The target was large ribosomal subunit protein uL24 from Lacticaseibacillus casei.

Target sequence: MKFKTGDKVRVMRGKDAGKEGQITKVLKDADKVVVEGINMIKKHQKPNNANPQGGIIDKEAPIHVSNVMLLDPDTNKPTRIGSEVKDGNKVRIAKKSGTAIDK

Starting binder sequence: EKYVEIFFDYLNKKGGIELSEEQYESVKKDLIKIKNKYKNGKISKEEAIKRLKEIYEIYGDAEDEEGAKDADFIAKLVLEQ

Backbone model:
């Protein structure tokens, strides 16, 4: 999985195409990510001890990684992800700019 | 496919979720993939349960003790089908 929690991405296709957000969760085994504000679902929650009134909550559902591209932190444009070894550590690189994605 | 219907019946047990047809198919594909990997011996029962519970926790109501027990129960039930 090339994506990590905190990565800024743009949705490239589907109903949310053109929207941007940060990855909040990575599902490595499903090749999916949860992106802030993307692929929203509504859950009808019955009253419980934690939420005695219940209600409707909005929540982000996972989307497949094929639908997103990482945004270059310097240019804020979609980029493919490469990697390099720097000071003994593997670092992700925005391929077009060469900018390090990890800090 | 019966296990897919049973899984969604449990997701809707406590009030339901509103999914588009596209979202429903995406979840269905995930469930089928996990079940097939388990049946083919590619993943252990424990790993399959873990993955099914993760899906249930995303789409269902698993924030309280009853919800967490439901997640574990339905994951096991799916594998038994």
């Amino acid at each position: 999985m090339k994506f990590k929690t905190g990565d800024k991405v743009r949705v490239m296709r589907g109903k949310d195409a053109g929207k941007e957000g940060q990855i909040t969760k990575v599902l490595k085994d499903a090749d999916k990510v949860v992106v802030e504000g993307i692929n929203m679902i509504k859950k009808h929650q019955k009253p419980n001890n934690a939420n005695p009134q219940g209600g409707i909550i909005d929540k982000e559902a996972p989307i497949h990684v094929s639908n997103v591209m990482l945004l270059d932190p310097d240019t804020n444009k979609p980029t493919r992800i490469g990697s390099e070894v720097k000071d003994g550590n593997k670092v992700r690189i925005a391929k077009k700019s060469g900018t390090a994605i990890d800090k | 496919e019966k296990y897919v219907e049973i899984f969604f019946d449990y997701l809707n047990k406590k009030g339901g979720i509103e999914l588009s047809e596209e979202q429903y198919e995406s979840v269905k594909k995930d469930l089928i993939k996990i079940k097939n990997k388990y049946k083919n011996g590619k993943i252990s029962k424990e790993e399959a349960i873990k993955r099914l519970k993760e899906i249930y926790e995303i789409y269902g109501d698993a924030e309280d003790e009853e919800g967490a027990k439901d997640a574990d129960f339905i994951a096991k039930l799916v594998l038994e089908q």

Every structure and binding outcome described here came from computation rather than experiment.

The first variant combined Tyr59Phe and Asp61Glu in the binder and ranked lower than its parent, the starting design. Tyr59, in helix 3, had rested against the target's Ile41, Ala61 and Pro62, while Asp61, in the following loop, touched the target's Gln45. The variant could not be placed reliably on the target, so the cost of removing a hydroxyl could not be separated from that of lengthening an acid.

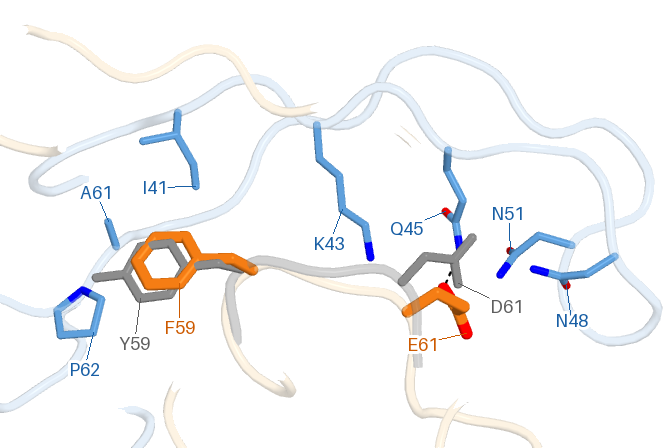
Tyr59Phe and Asp61Glu near the target's Ile41, Gln45, Ala61 and Pro62, with old side chains in gray, new ones in orange and target residues in blue. In every panel, a dashed line is a polar contact in that particular model; some don't hold up in repeat predictions, and the text doesn't count them.

Lys14Ser with Tyr56Phe was predicted to be deleterious. Lys14, in helix 1, had formed a main-chain hydrogen bond with the target's Lys46, whereas Tyr56, in helix 3, had no lasting contact. Serine could in principle make the same bond, and with no dependable model of the complex, the decline went unexplained.

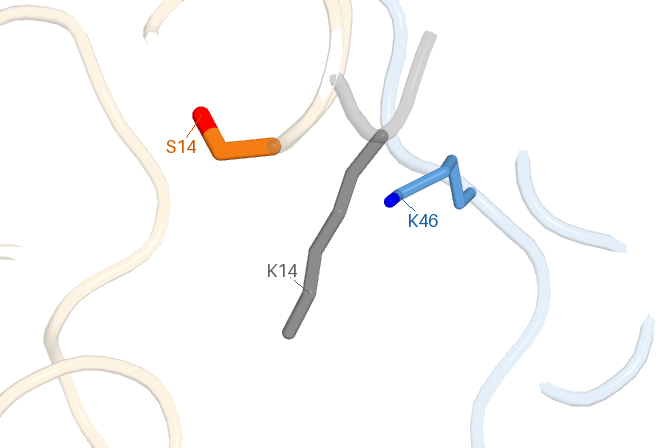
Lys14Ser beside the target's Lys46.

Leu19Ser was expected to hurt binding. In the parent, this loop leucine lay against the target's Ile41. The variant's binding mode was uncertain, but a small polar side chain would plausibly be a poor replacement for leucine against a hydrophobic strand residue.

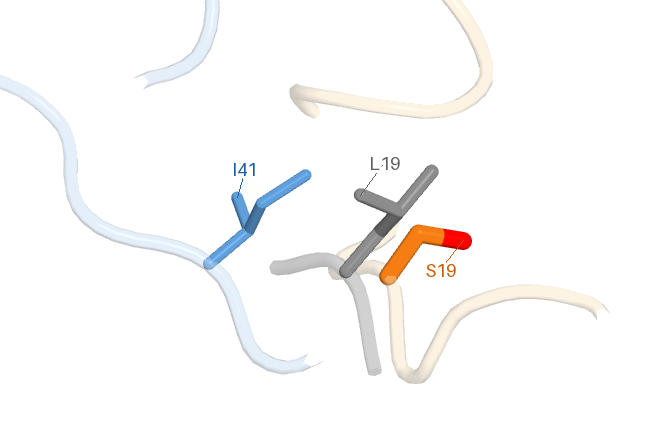
Leu19Ser beside the target's Ile41.

Ile17Asn and Asp61Phe, both in binder loops, were together predicted to be neutral, and the parent was retained. Ile17 had leaned on the target's Lys43, but asparagine only grazed Lys42 and Lys43. Phe61 exchanged the aspartate's contact with Gln45 for a broad patch of the target comprising Ile41, Lys42, Lys43, Ile57 and Lys59. The binder's Lys14 also lost its backbone bond. Gains and losses may have cancelled.

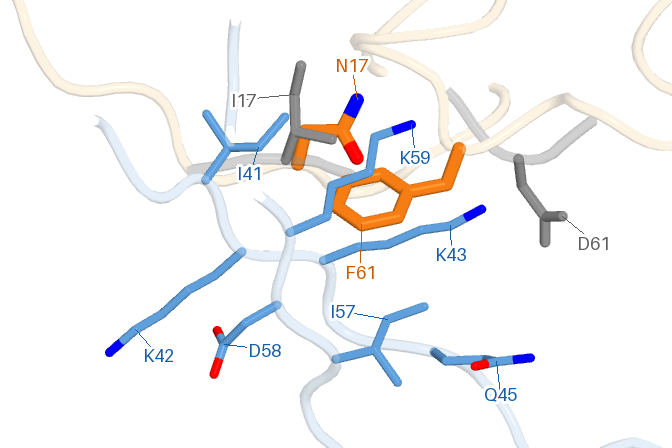
Asp61Phe and Ile17Asn with the target's Ile41, Lys42, Lys43, Gln45, Ile57 and Lys59.

The pair Ser26Tyr and Glu57Asp ranked far lower. Ser26, in helix 2, had hydrogen-bonded to the target's Lys32, and the backbone of Glu57, in helix 3, to the target's Lys59. No trustworthy arrangement emerged for the variant. A bulky ring might have crowded Lys32, or aspartate might have weakened the helix, but neither substitution was tested alone.

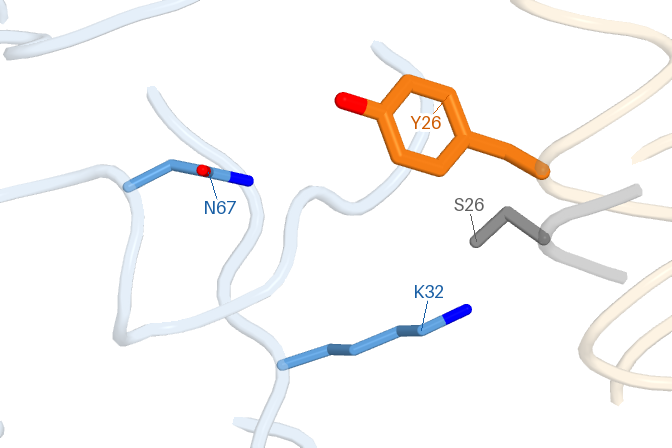
Ser26Tyr near the target's Lys32 and Asn67.

Ile55His was computed to be favorable and gave a new parent. Isoleucine at this helix 3 position had made no persistent contact, whereas histidine settled against the target's Leu27 and Asp29 and hydrogen-bonded to Asp29. A flat ring with polar nitrogens probably suited a site where a hydrophobic residue adjoins an acid.

The surroundings adjusted too. The binder's Lys33 bonded to the backbone of Asp29, Arg51 lost its salt bridge to that residue, and Glu54 replaced Glu47 as the binder acid lying close to it.

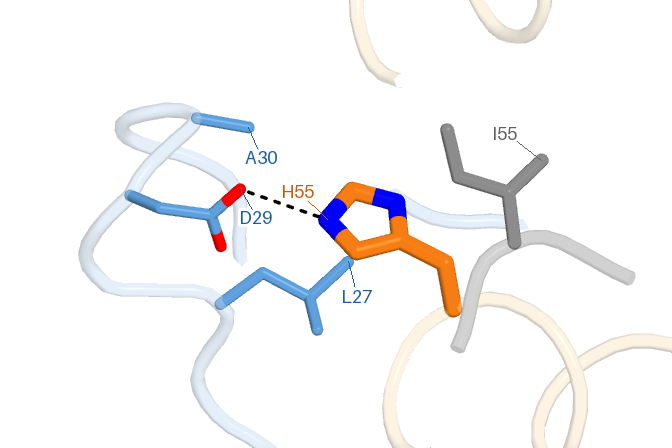
Ile55His with the target's Leu27, Asp29 and Ala30.

Gly60Ala, at the end of helix 3, ranked higher and was carried forward. The backbone hydrogen bond at this position moved from the target's Lys59 to Lys43. The binder's Asp61 also bonded to Lys43 through its main chain, while Tyr59 left the target's Ile41 and gained hydrogen bonds to Lys32 and Lys59. Alanine is less flexible than glycine and favors helices, so it may have steadied this segment in a useful conformation.

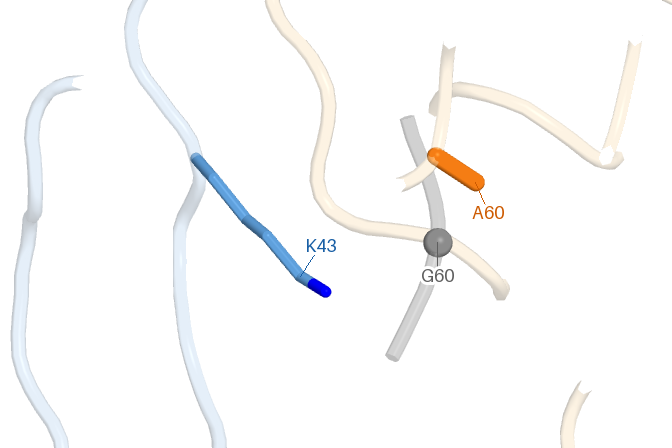
Gly60Ala beside the target's Lys43.

Asp30Glu, in helix 2, was predicted to be strongly damaging. Aspartate had formed a salt bridge with the target's Lys32; glutamate lost it and lay against the target's Ala30 instead. His55 also lost its hold on Leu27 and Asp29, and new contacts from the binder's Gln23 to Met40 and Ile41 evidently did not compensate. Since the charge was unchanged, the reach of the acid seemed to matter.

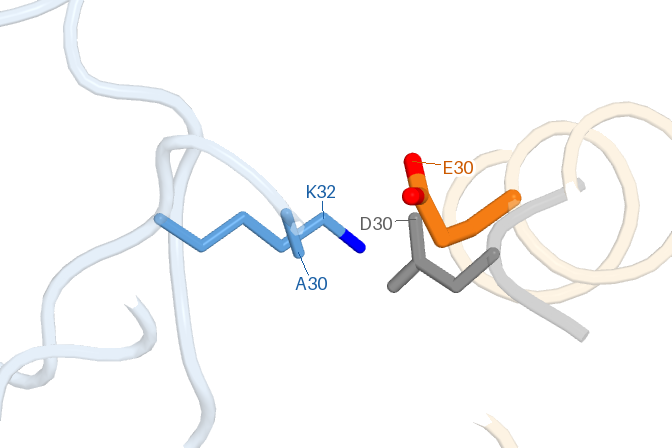
Asp30Glu with the target's Ala30 and Lys32.

Phe8Met was predicted to be tolerated without benefit and was not adopted. Neither side chain at this helix 1 position engaged the target consistently, which fitted the outcome. Elsewhere, the binder's Ser26 gained a backbone bond to the target's Lys32, and His55 fitted less closely against Asp29.

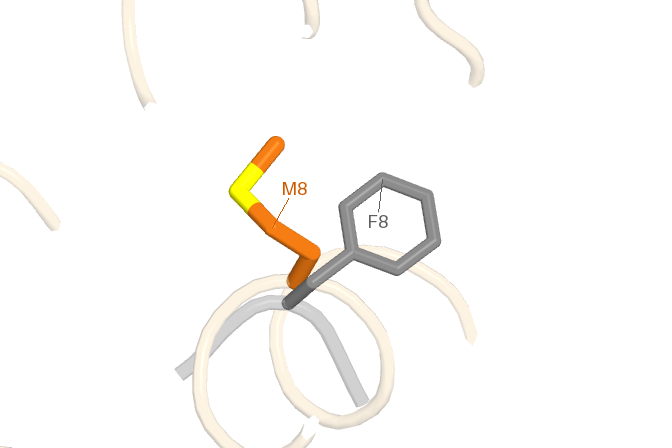
Phe8Met, with no target residue near enough to be drawn.

With Gly16His, the ranking stayed about level and the parent stood. This loop position kept its main-chain hydrogen bond with the target's His44, and the new ring added contact with that residue. The binder's Lys13 and Lys14 gained backbone bonds to the target's Lys46, but its Tyr59 lost the bonds to Lys32 and Lys59. Contacts appeared to have been redistributed without net gain.

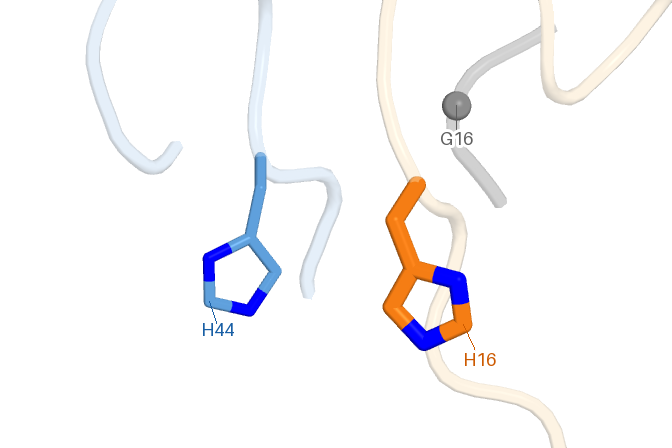
Gly16His beside the target's His44.

A variant carrying Glu18Phe, Gln23Thr and His55Phe was computed to be highly unfavorable. Glu18, in the loop, had paired its backbone with the target's Lys42 and hydrogen-bonded to His44. Gln23, in helix 2, had bonded to Asn39, and His55 to Asp29. Phenylalanine side chains cannot make such bonds, and threonine has less reach than glutamine. The model left the complex unresolved, however, and no single substitution could be blamed.

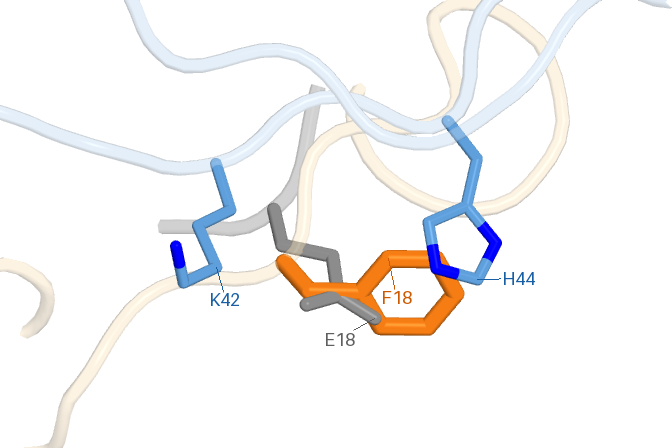
Glu18Phe near the target's Lys42 and His44.

Ala60Pro ranked much lower. The backbone hydrogen bond to the target's Lys43 survived, but the binder's His55 parted from Asp29 and its Tyr59 lost the bond to Lys32, even as Arg51 regained its salt bridge. Proline lacks the amide hydrogen that a helix uses and constrains the preceding residue. It may therefore have distorted the end of helix 3, which alanine had seemed to support.

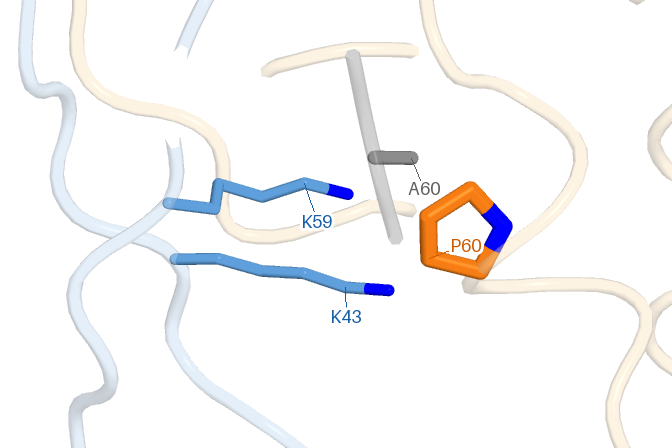
Ala60Pro with the target's Lys43 and Lys59, the old binder laid onto the new pose.

His55Ile together with Tyr59Val was expected to hurt considerably. The first substitution removed the histidine that had engaged the target's Leu27 and Asp29. The second replaced a tyrosine that had bonded to Lys32 and touched Pro62, and no credible binding geometry was found. Undoing the earlier gain at position 55 probably contributed, while valine's share remained unknown.

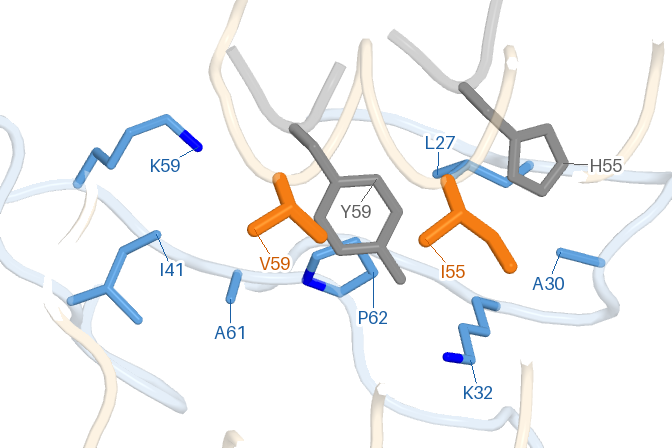
Tyr59Val and His55Ile with the target's Leu27, Lys32, Ile41, Lys59 and Pro62.

Ile58Met, in helix 3, was predicted to be deleterious. Methionine preserved the isoleucine's contacts with the target's Lys25, Leu27 and Pro62, kept the backbone bond to Lys59 and also reached Val34. The only loss was the close fit of His55 against Asp29, so the contacts explained the result poorly. A compact, branched side chain may have suited the site better than a long, flexible one.

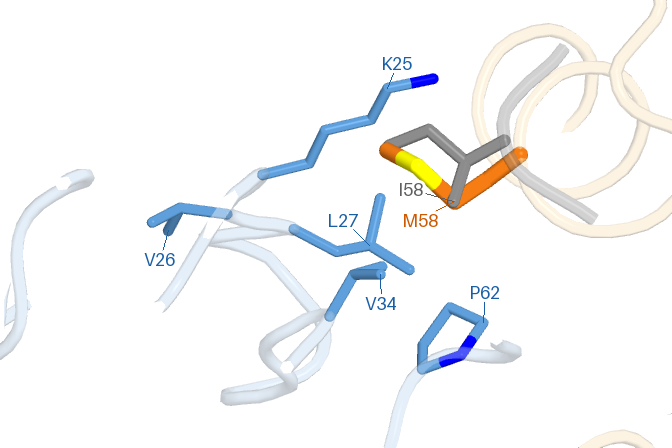
Ile58Met among the target's Lys25, Val26, Leu27, Val34 and Pro62.

Glu54Lys, Tyr59Ile and Asp61Gly were jointly predicted to be advantageous, and all entered the new parent. Glu54, in helix 3, had sat near the like charge of the target's Asp29. Lysine removed that pairing, stayed against Leu27 and hydrogen-bonded to the backbone of the target's Val26. Ile59 gave up the tyrosine's bond to Lys32 but kept the contact with Pro62 and the backbone bond to the target's Lys59.

Gly61 retained the main-chain bond to Lys43 while losing the aspartate's salt bridge to Lys25. Helix 2 also gained contacts with the target's Lys32 and Met40. Relief of repulsion was a plausible contributor, but this variant could not apportion the credit.

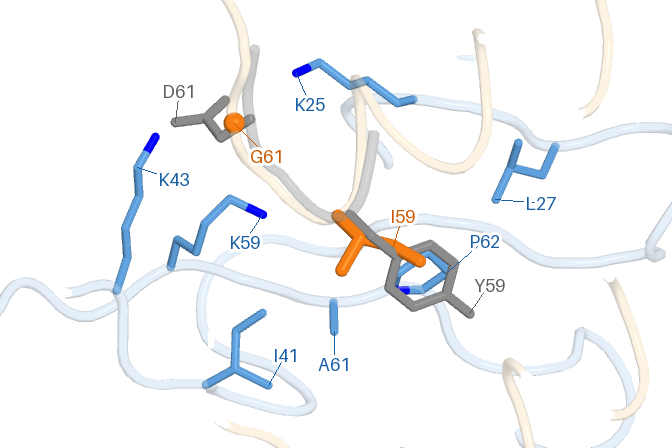
Tyr59Ile and Asp61Gly with the target's Lys25, Ile41, Lys43, Lys59 and Pro62.

The reversion Ile59Tyr ranked lower, showing that isoleucine was preferred in this background. Tyrosine covered more of the target, adding Ile41 and Ala61 to Pro62. However, the binder's Ile58 lost its backbone bond to the target's Lys59, Gln23 lost its bond to Met40, and Asp30 fitted less closely against Lys32. The larger ring may have won its contacts at its neighbors' expense.

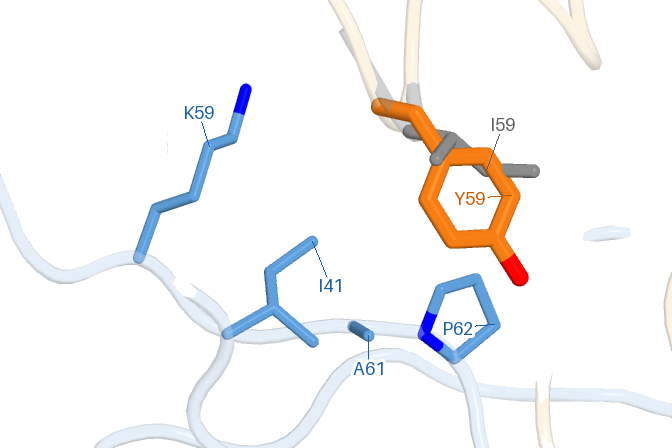
Ile59Tyr with the target's Ile41, Lys59, Ala61 and Pro62.

Phe8Met combined with Gln23Asp was predicted to be beneficial, and this variant became the parent. Met8 again made no regular contact with the target. Asp23 kept the hydrogen bond to the target's Asn39 but lost the one to the Met40 backbone, and Ile58 drew away from Pro62, so the contacts did not account for the gain. Because Phe8Met had been neutral in an earlier parent, Asp23 was the likelier cause, perhaps through attraction to the lysine-rich target.

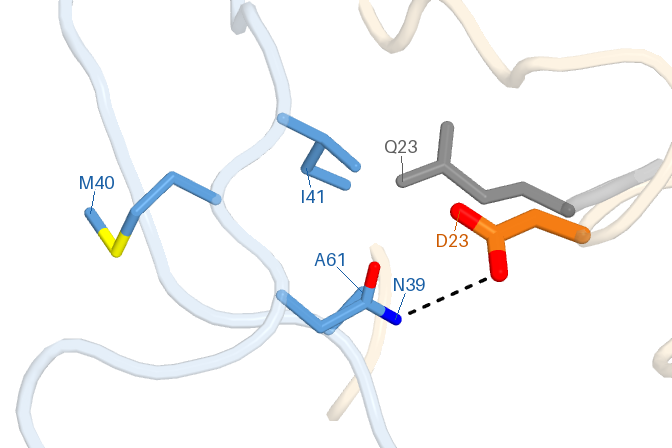
Gln23Asp near the target's Asn39, Met40, Ile41 and Ala61.

Asp30Leu was computed to be unfavorable. Leucine kept the contact with the target's Ala30 but could not form the salt bridge to Lys32. The binder's Lys54 traded its bond to Val26 for a salt bridge with Asp29, and Glu63 lost its own with Lys25. As with glutamate, the decline accompanied loss of the pairing with Lys32, suggesting that both charge and length mattered here.

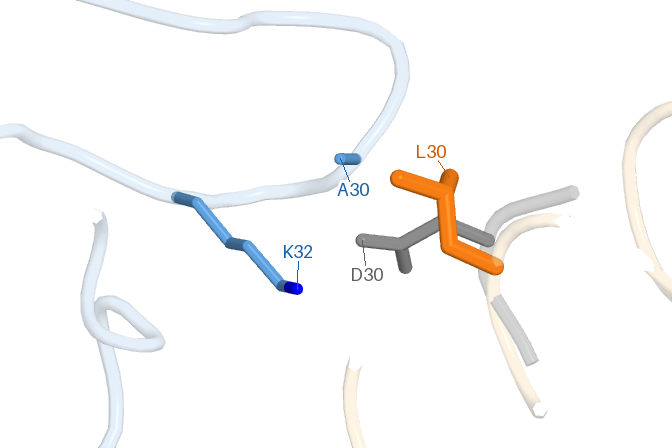
Asp30Leu with the target's Ala30 and Lys32.

Gly16Tyr ranked far below the parent. Glycine had made a main-chain hydrogen bond with the target's His44, and the variant had no well-defined position on the target. Histidine had been tolerated here in an earlier parent, so the loop did not strictly require glycine. The larger tyrosine may have been too much to accommodate, although the cause remained uncertain.

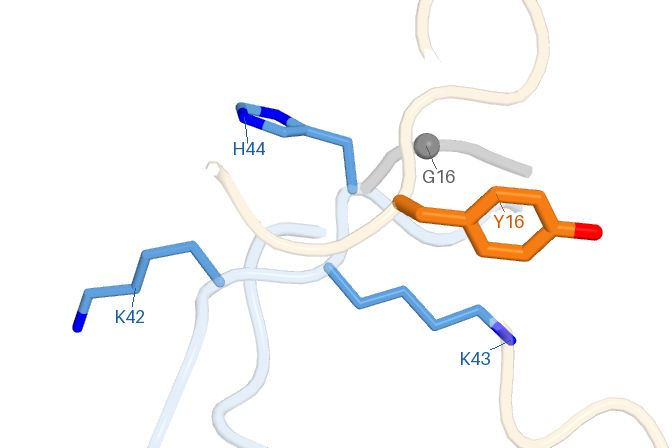
Gly16Tyr near the target's Lys42, Lys43 and His44, the variant laid onto the earlier design's pose.

The best design overall carried Phe8Met, Gln23Asp, Glu54Lys, Ile55His, Tyr59Ile, Gly60Ala and Asp61Gly. It ranked far higher than the starting binder, and its interface was predicted with confidence.

Final binder sequence: EKYVEIFMDYLNKKGGIELSEEDYESVKKDLIKIKNKYKNGKISKEEAIKRLKKHYEIIAGAEDEEGAKDADFIAKLVLEQ

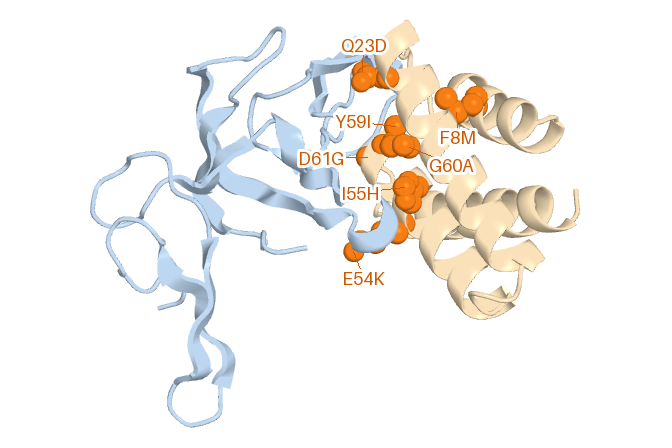
The whole final complex, with the target in pale blue, the binder in pale orange and side chains that differ from the start as orange spheres.

Taken together, the predictions favored a binder whose helix 3 matched the mixed surface around the target's Leu27 and Asp29. Histidine at position 55 supplied both packing and a hydrogen bond, and lysine at 54 belonged to a favorable combination that removed a nearby negative charge. Isoleucine was preferred to methionine at 58, against Lys25 and Leu27, and to tyrosine at 59, against Pro62. Alanine at 60, followed by glycine at 61, presented backbone to the target's Lys43, while the binder's Glu63 paired with Lys25.

On helix 2, the predictions favored short polar side chains, above all Asp30 for its salt bridge to the target's Lys32, accompanied by Ser26 at the same lysine and Asp23 at Asn39. In the preceding loop, Gly16 and Glu18 paired their backbones with the target's His44 and Lys42, Ile17 lay against Ile41 and Lys43, and leucine was preferred to serine at 19.

The substitutions most clearly disfavored were glutamate or leucine at 30, proline at 60 and tyrosine at 16. Larger side chains that merely touched more of the target brought no predicted advantage, particularly when existing hydrogen bonds were lost in exchange.